Target, a DUF4286 domain-containing protein from Chitinophagaceae: MFIYNVTTKVSWNIHDAWLKCMQQEYMPAMIATGCFIKYQLSKLQEQNEEEGPTYVVQYFAESKALYNRYIEFYADVFRKEYAEKWGNNLVDFRTLLEVIE

Starting design, an 84-residue minibinder: DEEEEISEEVKALARRTAEEMLDLARAQGINIKSASMDLKVKDGLLTITLDVETDNGEVKLENDLAVKNAPDGKAKLELDFDFN

Computed backbone of the complex, before any changes:
């Protein structure tokens, strides 16, 4: 099992809109691709939040092949729409993890 | 083959964004030893890829930014900056 992990620091000025969009639209749409079976949204604790809180979203793919399918067929559209909507009001990065246990 | 060079304005934006990405990674407990940066602009989307050396091996961090009126291009930069 693989985890597509996205860590986002979101500015306070877009925080409520971003969180609502993630929960109601973006994360469900990622599942609707059929490449990920579930997601988990978490808030990073014990951080300086003066510029905004940090969230981690983990999307679970049952195989590397399903993750590669997301990359090949869906990622470009999702990434472009996300970047155009939020602009410089957040910074994130994405990583790929393999579940060991 | 039009132009594969990234403008200085986009490079400056990418460098600032890379610093924020590395700060965010440090907040998650990643110990960053060094990093290099690959840039790609295509159709108004800047993709920043950081190849980061950590205590536990190499990690790739990626982010995308919308950039208006930026011509397509690619660049590779070494990051030599203070991590502390």
């Amino acid at each position: 099992m693989f985890i597509y992990n996205v860590t986002t620091k979101v500015s306070w000025n877009i925080h409520d809109a971003w969180l609502k969009c993630m929960q109601q639209e973006y994360m469900p749409a990622m599942i609707a691709t059929g490449c990920f079976i579930k997601y988990q949204l978490s808030k990073l604790q014990e951080q300086n939040e003066e510029e905004g809180p940090t969230y981690v979203v983990q999307y679970f793919a049952e195989s590397k092949a399903l993750y590669n399918r997301y990359i090949e067929f869906y990622a470009d559209v999702f990434r472009k729409e996300y970047a155009e909507k939020w602009g410089n009001n957040l910074v994130d990065f994405r990583t790929l993890l393999e579940v060991i246990e | 083959d039009e132009e594969e060079e990234i403008s200085e304005e986009v490079k400056a934006l990418a460098r600032r964004t890379a610093e924020e990405m590395l700060d965010l990674a440090r907040a998650q407990g990643i110990n960053i030893k060094s990093a290099s940066m690959d840039l790609k602009v295509k159709d108004g989307l800047l993709t920043i890829t950081l190849d980061v050396e950590t205590d536990n091996g190499e990690v790739k961090l990626e982010n995308d930014l919308a950039v208006k009126n930026a011509p397509d291009g690619k660049a590779k930069l070494e990051l030599d900056f203070d991590f502390n």

The site spans target strand residues T7 to K9, T54 and V91 to T95, with loop residues and the helical stretch from R79 to E84 nearby. The binder's first helix lays L24, A25 and Q28 over the surface around target T7 and F93. Its third strand, from L61 to A66, runs alongside target D92 to R94 and reaches the target helix, where binder D43 and L45 also sit.

Nothing here is measured experimentally; structures and binding effects are both computational predictions. Each mutant is built from and compared with the working design, the best one so far.

Binding-wise, the A25S mutant is predicted to be essentially unchanged. Binder A25, in the first helix, rests against target F93, and serine keeps that contact. The added hydroxyl finds no steady hydrogen-bond partner on the target, so it seems tolerated without being useful. Alanine stays.

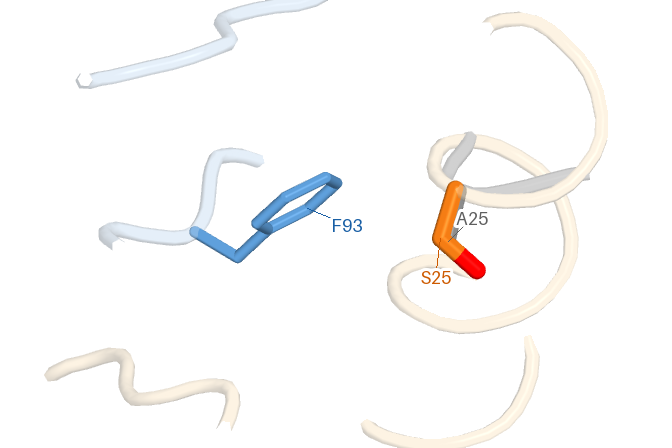
A25S beside target F93, with the old side chain in gray, the new one in orange and the target in blue. The close-ups each come from a single predicted structure, whose polar contacts are dashed; the text counts only contacts that most of the models share.

The predicted effect of Q28I on binding is positive. Glutamine, further along the same helix, lies against target T7 and hydrogen-bonds to it. Isoleucine gives up T7 and settles against target L44 and F93. Covering these nonpolar side chains is plausibly worth more than a hydrogen bond that water could also supply. Q28I enters the working design.

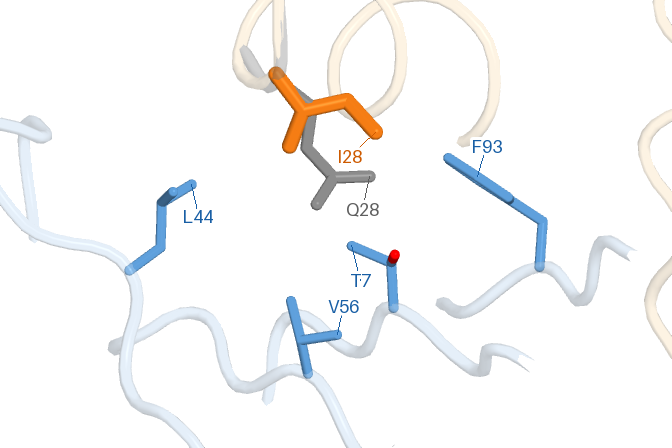
Q28I among target T7, L44, V56 and F93.

Modeling suggests that, upon L61W, the binder loses affinity for the target. Tryptophan meets target F93 from the third strand, as leucine does, but the surroundings change. Binder L24 loses target V91, and binder E62 loses its packing and salt bridge with target R94, pairing with R79 instead. The large ring probably fits only at its neighbors' expense. Leucine stays.

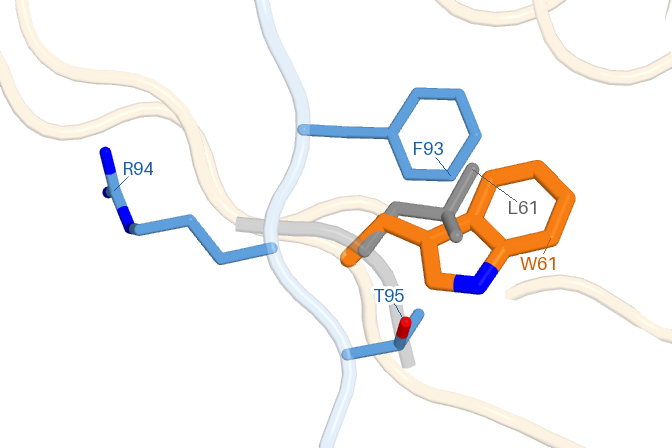
L61W with target F93, R94 and T95.

Change: L24D. Predicted verdict: destabilizing for binding. Binder L24 reaches from the first helix into a patch formed by target T7, T8, K9, T54, V91 and F93. Aspartate touches only K9 and F93, and makes no salt bridge with the lysine. A short, charged side chain likely fills the space poorly and is costly to strip of water. The swap is dropped.

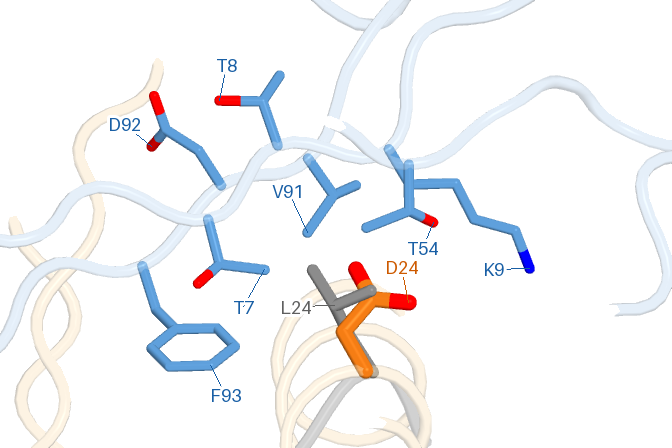
L24D with target residues including T7, K9, T54, V91 and F93.

The E62R mutant is predicted to be a weaker binder than the working design. Binder E62 joins the third strand to target R94 through a backbone-to-backbone hydrogen bond, while its side chain lies along that arginine and forms a salt bridge with it. After the swap only the backbone bond remains, and binder D64 also loses its salt bridge to R94. A positive charge next to the target's arginine is the likely trouble. Glutamate stays.

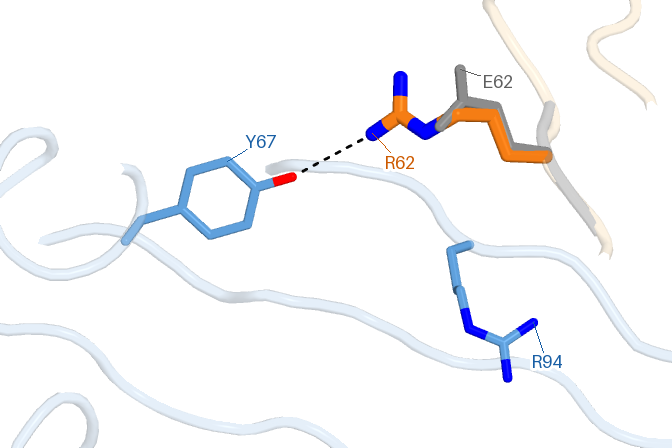
E62R with target Y67 and R94.

Binding-wise, the L61N mutant is predicted to be severely impaired. Leucine sits against target F93, but with asparagine the binder cannot be placed reliably on the target, so there are no new contacts to read. A reasonable inference is that a polar amide cannot replace a hydrocarbon side chain against the aromatic ring. The swap is dropped.

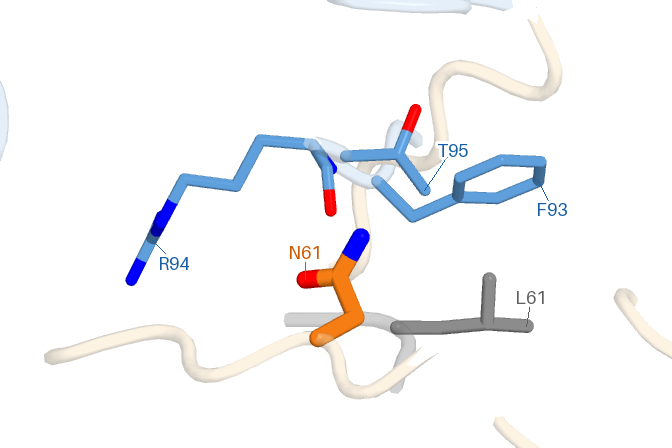
L61N laid onto the earlier design's pose, with target F93, R94 and T95.

The predicted effect of N63S on binding is strongly positive. In the working design, N63 on the third strand leans on target D92 and hydrogen-bonds to its backbone. Serine keeps the backbone bond and also bonds to the D92 side chain. A small hydroxyl can both donate and accept hydrogen bonds, which seems to suit the close quarters between the strands. The working design now carries Q28I+N63S.

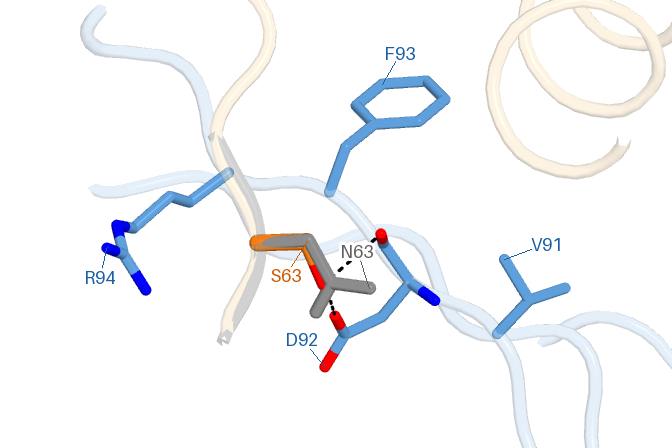
N63S alongside target V91, D92, F93 and R94.

Modeling suggests that, upon L45W, the binder loses a great deal of affinity. Binder L45, on the second strand, contacts K80 of the target helix, and tryptophan extends that contact to A83. Meanwhile binder D43 loses its backbone hydrogen bond to K80, and binder A66 comes away from target A83 and E84. The ring appears to wedge its neighbors off the helix. Leucine stays.

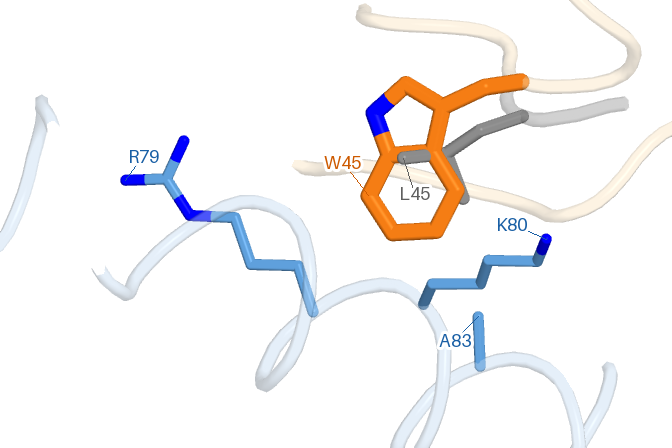
L45W with target R79, K80 and A83.

Change: E19K. Predicted verdict: neutral for binding. Binder position 19 lies in the first helix, and neither glutamate nor lysine makes lasting contact with the target. That probably explains why even a charge reversal matters so little. The swap is not kept.

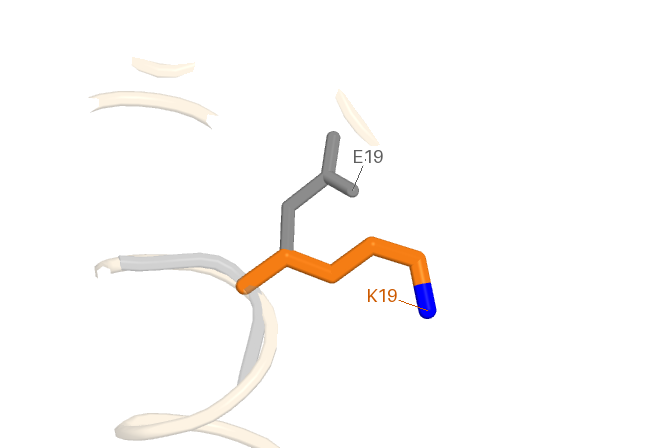
E19K, with no target residue near enough to draw.

The L61S mutant is predicted to be a far weaker binder than the working design. Serine loses leucine's contact with target F93, and the binder shifts position. Binder E62 loses its backbone bond and packing with target R94, binder D43 loses its bond to target K80, and binder E20 ends up near the like charge of target E51. Taken with the asparagine and tryptophan mutants, this suggests that a medium-sized hydrophobic residue at 61 holds the strand in place. Leucine stays.

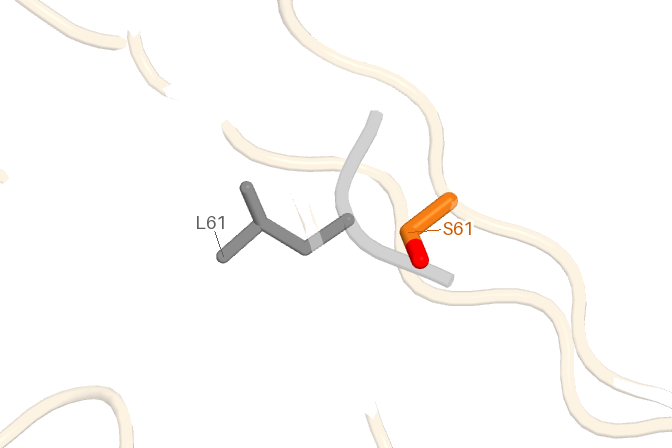
L61S, with the old binder laid onto the new pose and no target residue near enough to draw.

Binding-wise, the E58I mutant is predicted to be about the same. Neither side chain at this third-strand position engages the target steadily. Binder L45 loses its contact with target K80, for no reason the local contacts reveal and at no evident cost. The swap is not carried forward.

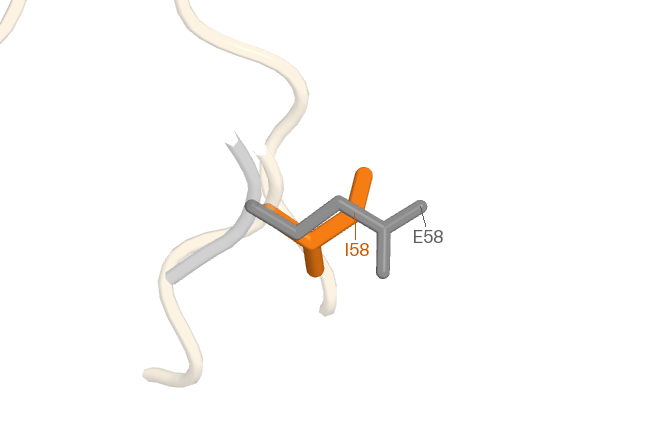
E58I, with no target residue in drawing range.

The predicted effect of S63E on binding is strongly negative. Glutamate still hydrogen-bonds to the backbone of target D92 and presses against V91 and D92, but serine's bond to the D92 side chain gives way to a close approach of negative charges. That lost bond and the repulsion likely outweigh a salt bridge gained between binder D64 and target R79. Serine stays.

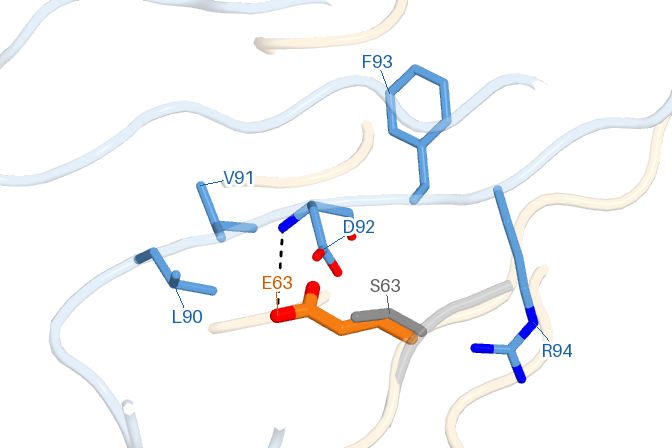
S63E alongside target L90, V91, D92, F93 and R94.

Modeling suggests that, upon E62A, the binder retains its affinity. In the current working design, E62 forms salt bridges with target R79 and R94. Alanine gives these up but keeps the backbone hydrogen bond and the packing with R94. The bridges thus seem to add little net benefit, and the earlier loss with arginine probably reflects more than the removal of glutamate. The working design keeps E62.

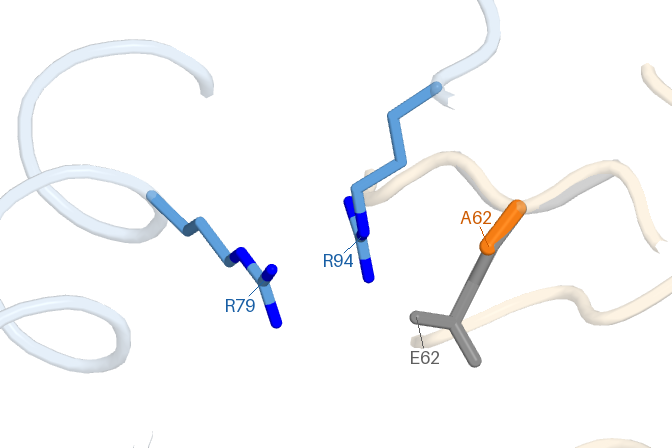
E62A with target R79 and R94.

Change: E62F. Predicted verdict: destabilizing for binding. Phenylalanine keeps the backbone bond to target R94 and lies against R79 and R94 without the salt bridges, while binder D64 gains a bridge to R79. Since alanine sheds the same bridges harmlessly, the contacts alone do not explain the loss. A bulky ring may simply sit poorly in this charged spot. The swap is dropped.

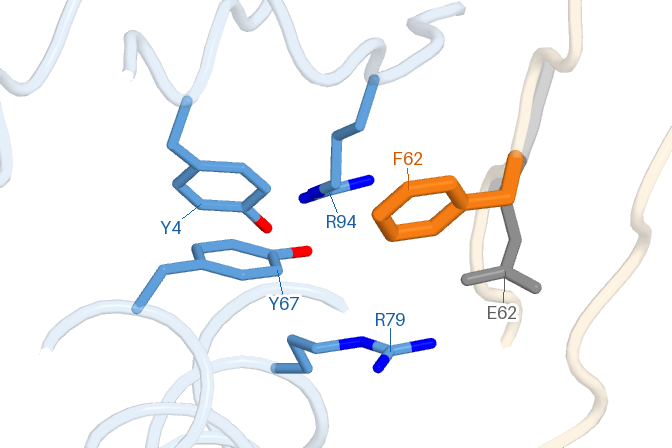
E62F among target Y4, Y67, R79 and R94.

The A66L mutant is predicted to bind much like the working design. Binder A66, on the third strand, touches A83 and E84 of the target helix. Leucine touches the same residues, while binder L45 loses target K80. There appears to be room for the larger side chain, but it reaches no new partner. Alanine stays.

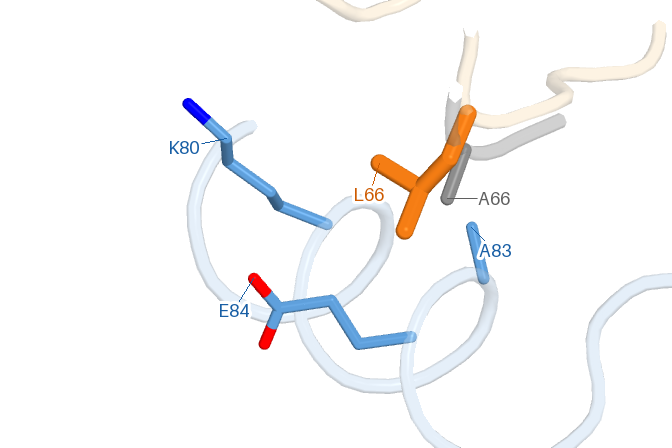
A66L with target K80, A83 and E84.

Binding-wise, the K60T mutant is expected to be roughly unchanged. Binder K60, also on the third strand, only grazes target R94 and T95, and threonine does likewise. So marginal a position seems indifferent to this change in length and charge. The swap is not kept.

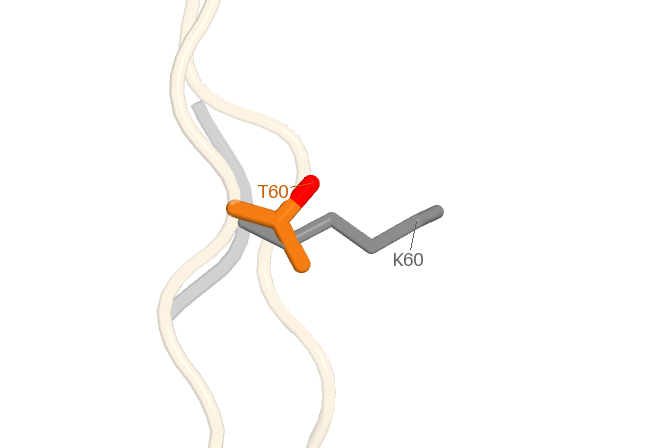
K60T, with no target residue close enough to draw.

The best design overall is Q28I+N63S, predicted to bind far better than the start, with a confidently modeled interface: DEEEEISEEVKALARRTAEEMLDLARAIGINIKSASMDLKVKDGLLTITLDVETDNGEVKLESDLAVKNAPDGKAKLELDFDFN

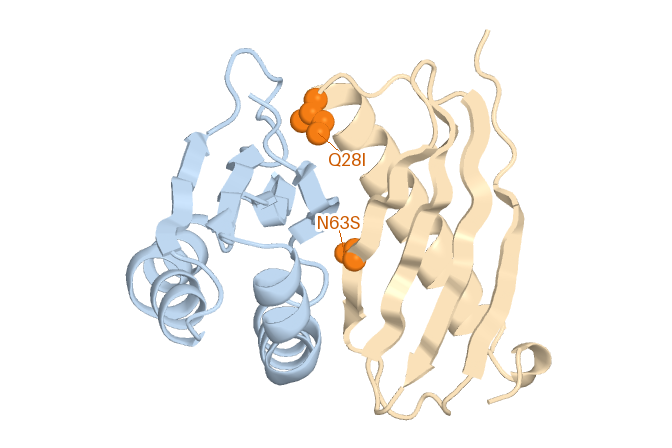
The final complex, with the target pale blue, the binder pale orange and the Q28I+N63S side chains as orange spheres.

The predictions favor a binder that gathers nonpolar side chains around target F93 and pairs a strand with target D92 to R94. On the binder's helix, that means leucine at 24 to fill the patch between target T7, T54 and V91, a small residue such as alanine or serine at 25, and isoleucine over glutamine at 28. On the strand, it means leucine at 61 and a small hydrogen-bonding serine at 63, facing target D92. Binder position 62 supplies a backbone bond to target R94 and does about as well with alanine as with glutamate. At the target helix, leucine at binder 45 and alanine or leucine at 66 suffice.

The predictions disfavor aspartate at binder 24, small polar residues or tryptophan at 61, arginine or phenylalanine at 62, a negative charge at 63 and tryptophan at 45. The swaps tried at binder 19, 58 and 60, which have little or no contact with the target, bring no predicted gain.